The target is a DsrE family protein from Colwelliaceae.

Target sequence: MFKNLILAVSLLFTLFSGEVSAKVPEFSNGPVIAEYGPKVQIPGALENPKQQSFKIFFDISEPSEDGTINRNYNTVARFINMHVAAGVPKENLKIAMVIHGKATEEMLLNEFYQKRMEMDNVNDDLLAALLDNGVEIYVCGQSASYYQIGPAQLKPGINMALSAMTANLLLQQQGYILNPF

Starting binder sequence: MSELTKKEKRELIKERLREAYAANGKSPKQGDLALEALFSIYGESDYDEILEALERGEFLELFARMR

Predicted structure:
């Protein structure tokens, strides 16, 4: 009886596990940013994707944890990958990032970042991929002044704004919508 | 054992997620992609919550918060 119960439980567990299809999300990178921005394909969730035109910006002030990718930059990569995978033409996406607070230091050229942090900025490749794909990056000049960061110390292609509030205002006046997450 | 460091917790999360994905017939690479996606939502302050979910087999609820 006890031996038969163990065998029955083991068989039921095996059958249950073997008959249940994979229930984990299937993440993939790309199609635009090949090494970042993992998303899940959701067939049919966006109507008329070729007709969509999106302007979005992300407001980012929290730095990454030591030695890890900043989740907010990866979220921007996810946004690009998921919408292009859904059929939105890449040229129909207008994306900006407003950087302030301690995240401002992550916008430094690596030689200046290394002097402050005594480590490489692991976000360099991700930020380069975002810039190469047309993401606009604005650094708060007030935050930059606080951290003693001049415009020449920033990665190429990053803009210094008067302030994060100023960049937020100008982007919204141009029809960008703030991502609320 | 007292407390794991943040680095040790990160490595444990990675291993447990790879195990969960392997149990579903997926490669370690697929587990690593899921880890990257998970960390787009959660940071170091959430490591204990993530580990508890993985220990209970309930980690899929963490993905329900995807945006």
């Amino acid at each position: 009886m006890f031996k038969n119960l163990i065998l029955a439980v083991s068989l039921l567990f095996t059958l249950f596990s073997g008959e249940v299809s994979a229930k984990v999300p299937e993440f993939s990178n790309g199609p635009v940013i090949a090494e970042y921005g993992p998303k899940v394909q959701i067939p049919g969730a966006l109507e008329n994707p070729k007709q969509q035109s999106f302007k979005i910006f992300f407001d980012i002030s929290e730095p990454s944890e030591d030695g890890t990718i900043n989740r907010n930059y990866n979220t921007v990569a996810r946004f690009i990958n998921m919408h292009v995978a859904a059929g939105v033409p890449k040229e129909n996406l207008k994306i900006a990032m407003v950087i302030h607070g301690k995240a401002t230091e992550e916008m430094l050229l690596n030689e200046f970042y290394q002097k402050r942090m005594e480590m490489d900025n692991v976000n360099d490749d991700l930020l380069a991929a975002l810039l190469d794909n047309g993401v606009e990056i604005y650094v708060c000049g007030q935050s930059a002044s606080y951290y003693q960061i001049g415009p020449a110390q920033l990665k190429p292609g990053i803009n210094m704004a008067l302030s994060a509030m100023t960049a937020n205002l100008l982007l919204q006046q141009q029809g960008y919508i703030l991502n609320p997450f | 054992m007292s407390e794991l460091t943040k680095k040790e917790k990160r490595e444990l999360i990675k291993e447990r997620l790879r195990e969960a994905y392997a149990a579903n017939g997926k490669s370690p690479k697929q587990g690593d992609l899921a880890l990257e996606a998970l960390f787009s939502i959660y940071g170091e302050s959430d490591y204990d919550e993530i580990l508890e979910a993985l220990e209970r087999g309930e980690f899929l609820e963490l993905f329900a918060r995807m945006r």

All structures and outcomes described here are predicted by a model, and none comes from an experiment.

## Mutant 1

Q: How does the binder substitution Glu44Ser, in helix 3, compare with the starting design?

A: Predicted affinity increases, and this mutant becomes the incumbent. Glu44 lay against the target's Glu65, bringing two negative charges together. Serine keeps the backbone hydrogen bond to Glu65, adds another hydrogen bond and removes the likely repulsion.

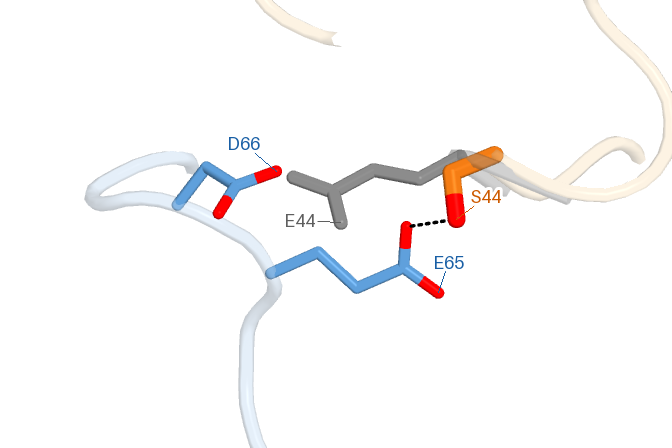
Glu44Ser near target Glu65 and Asp66, with the old side chain gray, the new one orange and target residues blue. In every panel, a dashed line is a polar contact in that particular model; a bond that most other predictions lack is treated as absent in the text.

## Mutant 2

Q: What follows from Lys6Pro/Ser40Ile, in helices 1 and 2?

A: The pair scores above the incumbent and replaces it. Ser40 made a backbone hydrogen bond to the target's Thr75, whereas isoleucine rests against Pro38, Asn74 and Arg78. Pro6 gives up lysine's faint contact with target Asp66. The added nonpolar packing is the likelier cause, though neither substitution is tested alone.

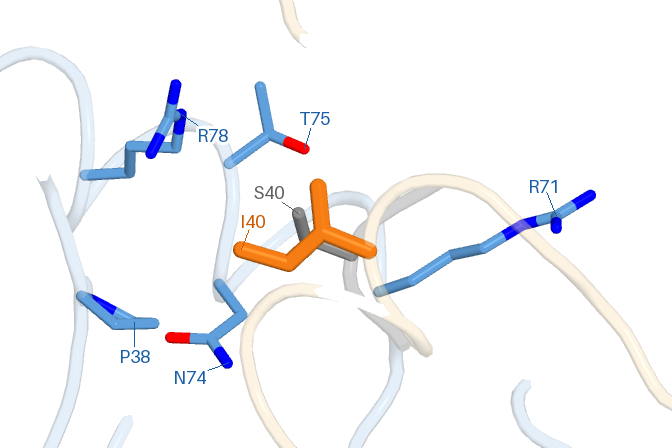
Ser40Ile among target Pro38, Arg71, Asn74, Thr75 and Arg78.

## Mutant 3

Q: How does Glu36Leu/Gly43Tyr/Leu60Trp fare?

A: It comes out far behind in the prediction and is dropped. The model cannot place it reliably, so its contacts are unknown. In the incumbent, Glu36 meets the target's Pro38 and hydrogen-bonds to Asn74, loop residue Gly43 grazes Glu65 and Arg71, and Leu60 in helix 4 leans on Val24. Leucine cannot make that side-chain bond, and the two large rings may crowd the interface.

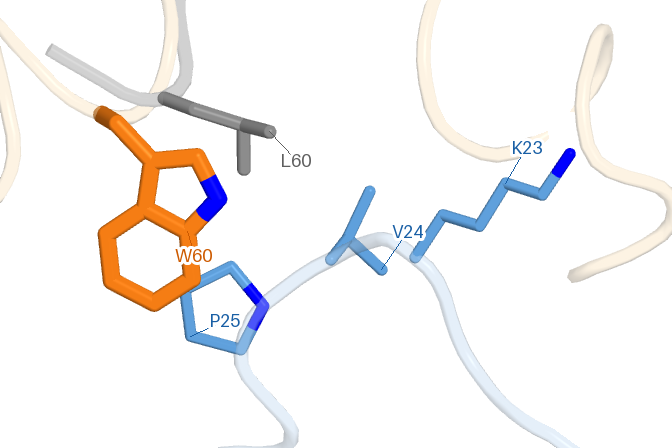
Leu60Trp near target Lys23, Val24 and Pro25, with the mutant overlaid on the earlier design's pose.

## Mutant 4

Q: What does Arg10Glu/Leu33Ile do?

A: Predicted affinity is lower, so the incumbent stays. In helix 2, Ile33 keeps leucine's contact with the target's Phe27 and adds Ser28 and Pro38. In helix 1, however, Glu10 loses arginine's contact with target Thr68. It also brings negative charge toward an acidic loop, which may outweigh the extra packing.

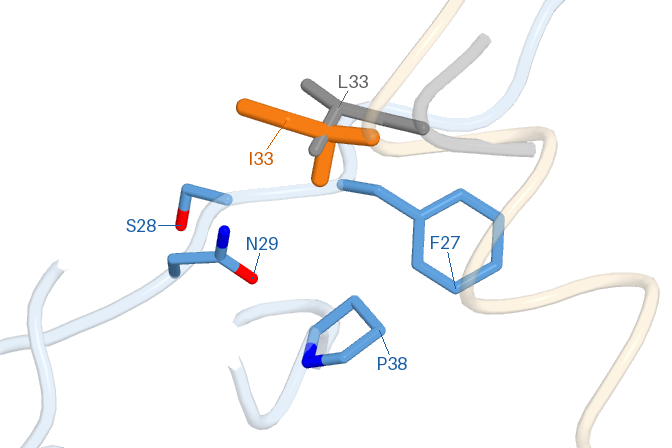
Leu33Ile beside target Phe27, Ser28, Asn29 and Pro38.

## Mutant 5

Q: Where does Ala34Ile/Phe63Met rank?

A: It scores far below the incumbent and is discarded, with no dependable binding arrangement. Ala34 in helix 2 and Phe63 in helix 4 both meet the target's Phe27, and Phe63 also covers Pro25. Isoleucine may be too bulky for alanine's space, while methionine lacks a flat ring to lay against these residues.

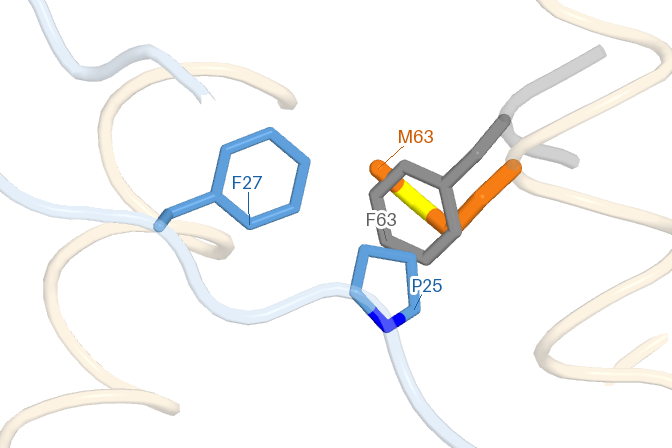
Phe63Met by target Pro25 and Phe27, with the mutant overlaid on the earlier design's pose.

## Mutant 6

Q: What happens with Glu36Gln/Ile40Arg, both in helix 2?

A: Predicted binding is greatly reduced, and neither substitution is kept. The model is unsure how this mutant would sit. Arginine replaces the isoleucine nestled against the target's Pro38, Asn74 and Arg78, so bulk and repulsion from Arg78 are plausible problems. Glutamine could in principle preserve Glu36's hydrogen bond to target Asn74.

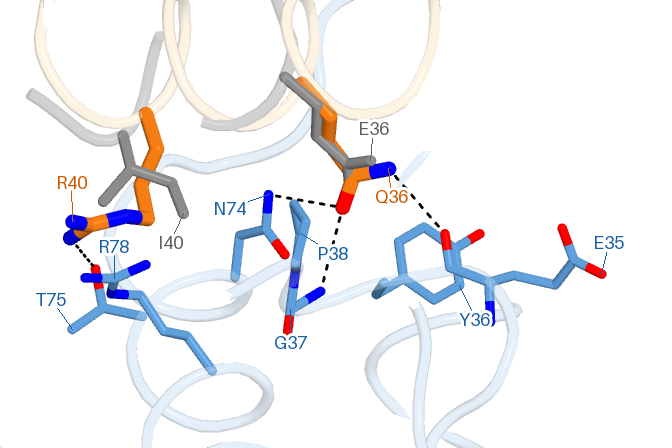
Glu36Gln/Ile40Arg with target Glu35, Tyr36, Gly37, Pro38, Asn74, Thr75 and Arg78.

## Mutant 7

Q: How does Lys26Gln/Ile40Leu/Ile41Met compare?

A: Predicted affinity decreases, and the incumbent stands. In the loop after helix 1, Gln26 still touches the target's Val24 but loses lysine's salt bridge to Glu26. Met41 only brushes target Arg71, to which Ile41 made a backbone hydrogen bond. Leu40 keeps isoleucine's partners, making the lost polar interactions the stronger suspects.

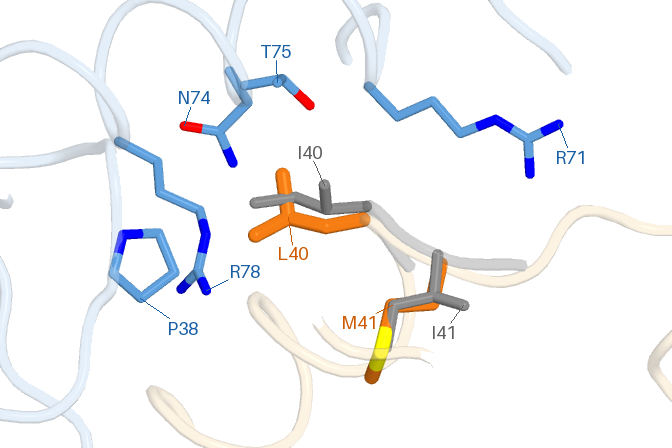
Ile40Leu/Ile41Met near target Pro38, Arg71, Asn74, Thr75 and Arg78.

## Mutant 8

Q: What is the effect of Tyr21Met/Tyr47Phe, in helices 1 and 3?

A: Predicted binding is essentially unchanged, and the incumbent is retained. Met21 still meets the target's Val24 but loses tyrosine's hydrogen bond to the Pro25 backbone. Phe47 sheds a marginal contact with target Glu65. Elsewhere, binder Lys26 loses packing against target Glu26, while binder Leu33, Ile40 and Met66 gain contacts that may compensate.

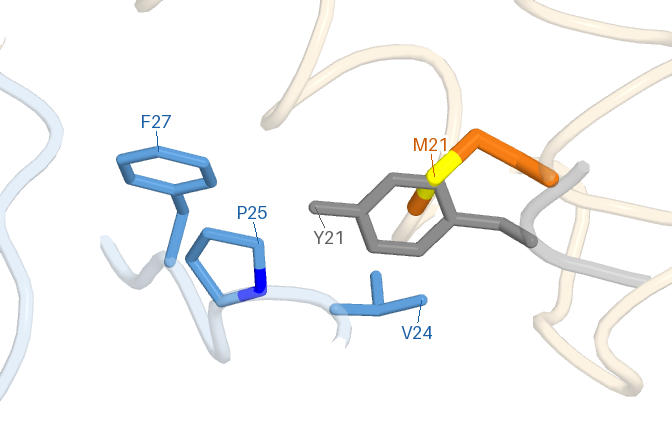
Tyr21Met beside target Val24, Pro25 and Phe27.

## Mutant 9

Q: How does Tyr47Asp/Leu60Ile/Arg67Ile perform?

A: It comes out behind in the prediction and is set aside. Asp47 loses tyrosine's light touch on the target's Glu65 and adds a charge that glutamate could repel. Ile60 shifts from target Val24 to Lys23, and binder Arg10 loses target Thr68. At the binder's C-terminus, Ile67 preserves both the backbone hydrogen bond to target Arg78 and the contact with Phe181.

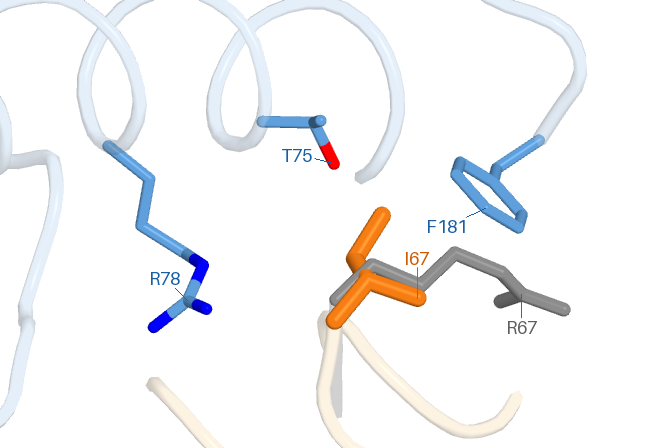
Arg67Ile near target Thr75, Arg78 and Phe181, with the old binder overlaid on the new pose.

## Mutant 10

Q: What comes of Gly43Lys/Phe59Ala/Leu60His?

A: Predicted affinity is higher, and all three substitutions are carried forward. Unlike glycine, Lys43 forms a salt bridge with the target's Glu62 and lies along Arg71, despite sharing that arginine's charge. In helix 4, Ala59 largely releases target Val24, and His60 moves from Val24 to Lys23. Binder Glu36 gains a hydrogen bond to target Asn29, and the backbone bond to Arg71 passes from binder Ile41 to Ile40. The salt bridge is a plausible contributor, but is not isolated.

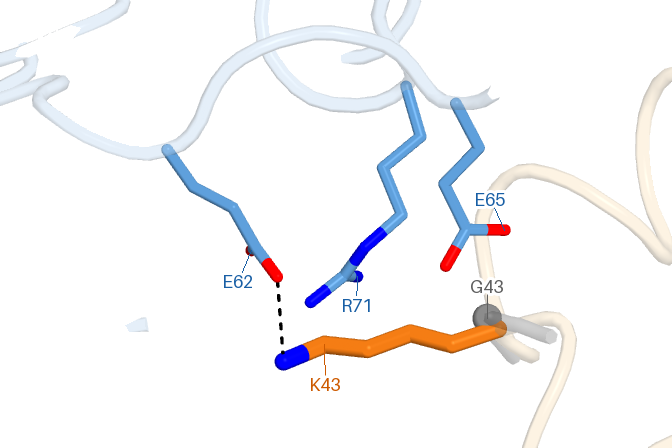
Gly43Lys with target Glu62, Glu65 and Arg71.

## Mutant 11

Q: Where does Arg10Ile/Lys43Gln/Ala59Val land?

A: It scores far below the incumbent and is not adopted. Gln43 loses the salt bridge to the target's Glu62, and Ile10 trades Thr68 for a glancing contact with Glu65. Hydrogen bonds from binder Glu36 to target Asn29 and from the Ser44 backbone to target Glu65 also vanish. Val59 restores packing on target Val24, apparently too little to offset removing two positive charges near acidic residues.

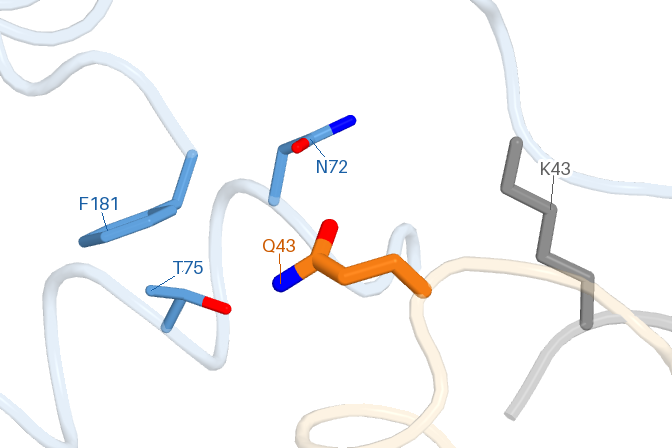
Lys43Gln with target Asn72, Thr75 and Phe181, with the old binder overlaid on the new pose.

## Mutant 12

Q: What does Ala37Met/Phe39Leu do in helix 2?

A: Predicted binding is improved, making this the incumbent. Met37 keeps alanine's contacts with the target's Phe27 and Pro38 and extends to Arg78. Position 39 only skims target Arg71 before and after, so the flexible methionine filling more space is the likelier explanation.

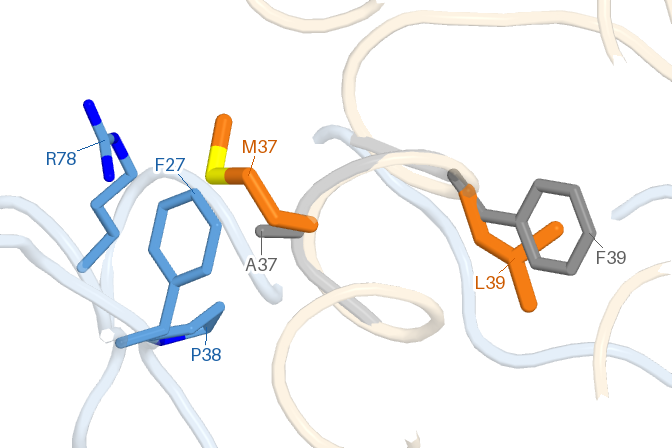
Ala37Met/Phe39Leu with target Phe27, Pro38 and Arg78.

## Mutant 13

Q: How does Pro6Leu/Glu36Asp/Arg67Ile fare?

A: It comes out ahead in the prediction and takes over as incumbent. Leu6 reaches the target's Asp66, where proline made no lasting contact, and binder Arg10 gains a hydrogen bond to that residue's backbone. The shorter Asp36 loses hydrogen bonds to target Asn29 and Asn74, so these appear dispensable. Ile67 again keeps arginine's contacts. A firmer hold by helix 1 may explain the gain.

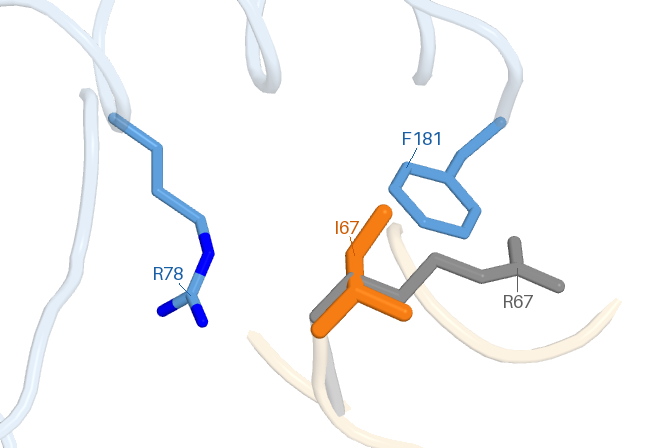
Arg67Ile beside target Arg78 and Phe181.

## Mutant 14

Q: What is the result of Ala34Val/Ser44Asp?

A: Predicted affinity falls sharply, leaving the incumbent in place. No trustworthy complex emerges. Aspartate returns negative charge to the position where serine hydrogen-bonds to the target's Glu65. Valine, like isoleucine earlier, adds a branched side chain where alanine meets target Phe27. Either could be responsible.

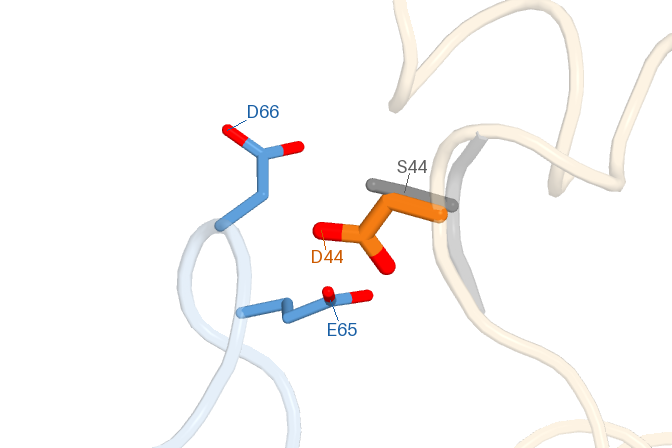
Ser44Asp near target Glu65 and Asp66, with the mutant overlaid on the earlier design's pose.

## Mutant 15

Q: What about Lys7Arg, in helix 1?

A: It scores about level with the incumbent and is not carried forward. Both side chains are positive and only graze the target's Asp66, so the interface changes little.

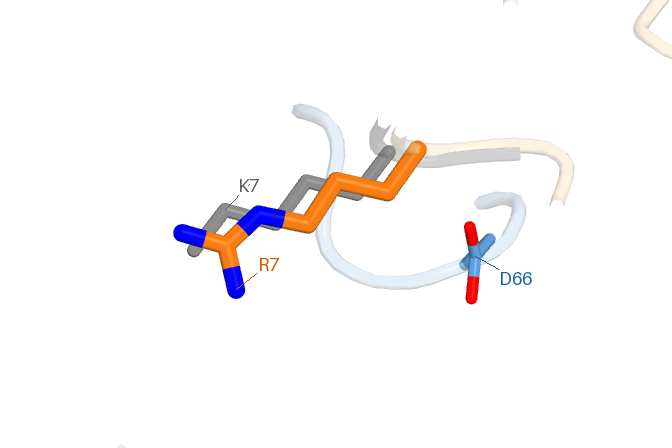
Lys7Arg near target Asp66.

## Mutant 16

Q: How does Leu6Lys/Arg10Glu/Gln30Ile compare?

A: Predicted affinity is much lower, and the incumbent remains. Glu10 forfeits arginine's salt bridge and hydrogen bond with the target's Asp66, along with its Thr68 contact. Lys6 holds Asp66 more loosely than leucine did, and binder Ile40 loses its backbone bond to target Arg71. In helix 2, Ile30 fits more closely against target Glu26 and Phe27, and binder Leu33 and Asp36 gain packing, but these seem unable to cover the losses.

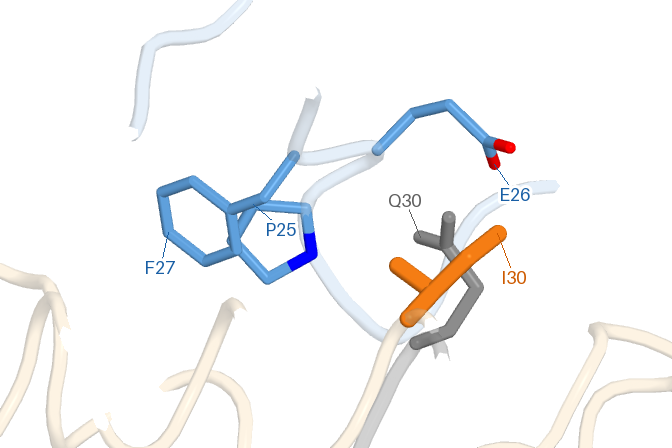
Gln30Ile beside target Pro25, Glu26 and Phe27.

## Mutant 17

Q: What happens with Tyr21Trp/Ile40His?

A: It comes out far behind in the prediction and is dropped, with its placement on the target uncertain. Tryptophan is larger than Tyr21 and lacks its hydroxyl for bonding to the target's Pro25 backbone, though Met21 suggested that bond can be spared. Histidine puts a polar ring where isoleucine fits against target Pro38 and Asn74. Poor fit at either site could explain the result.

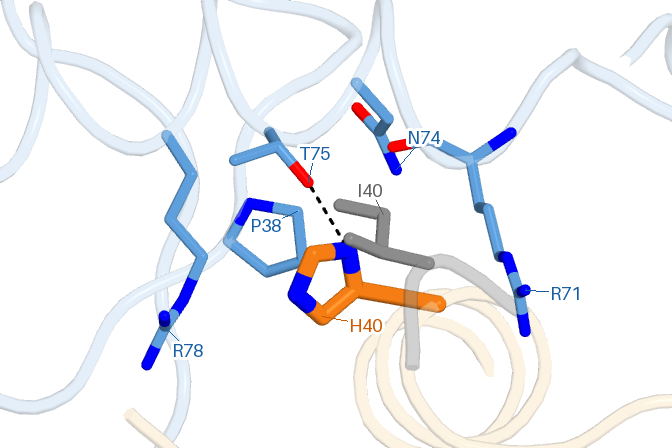
Ile40His among target Pro38, Arg71, Asn74, Thr75 and Arg78.

## The overall best design

Mutant 13 is the best design, with a confidently modelled interface and predicted binding far above that of the start. It carries Lys6Leu/Glu36Asp/Ala37Met/Phe39Leu/Ser40Ile/Gly43Lys/Glu44Ser/Phe59Ala/Leu60His/Arg67Ile.

Final binder sequence: MSELTLKEKRELIKERLREAYAANGKSPKQGDLALDMLLIIYKSSDYDEILEALERGEAHELFARMI

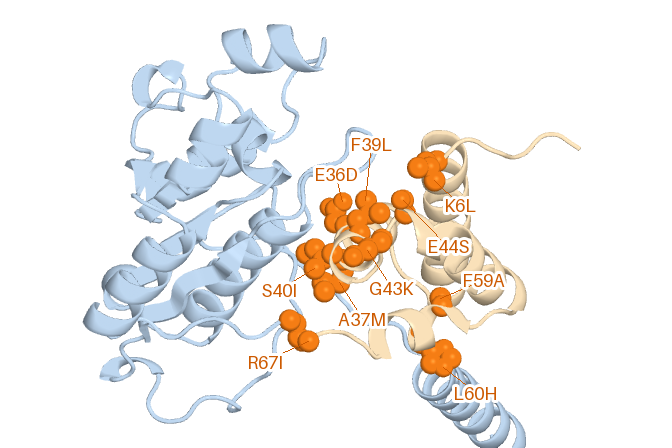
The final complex, with the target pale blue, the binder pale orange and side chains that differ from the start as orange spheres.

## What this target wants

The predictions favor nonpolar cover for the target's Val24, Pro25, Phe27 and Pro38. Binder Tyr21 meets Val24, while Leu33, Ala34, Met37, Phe63 and Met66 surround Phe27. Position 37 accommodates a long, flexible side chain, position 40 suits isoleucine against Pro38 and Asn74, and position 34 seems to need a small residue.

At the target's acidic residues, the predictions favor positive or small neutral partners. Binder Arg10 pairs with Asp66, Lys26 with Glu26 and Lys43 with Glu62, while Ser44 hydrogen-bonds to Glu65 and Leu6 rests on Asp66. Backbone hydrogen bonds from binder positions 40 and 41 to target Arg71, and from 67 to Arg78, add further support.

The predictions argue against acidic residues at binder positions 10 and 44, branched ones at 34, arginine or histidine at 40, and removing the lysines at 26 and 43. Only Glu44Ser improves the prediction as a lone substitution, so the other preferences are inferred from substitutions made together.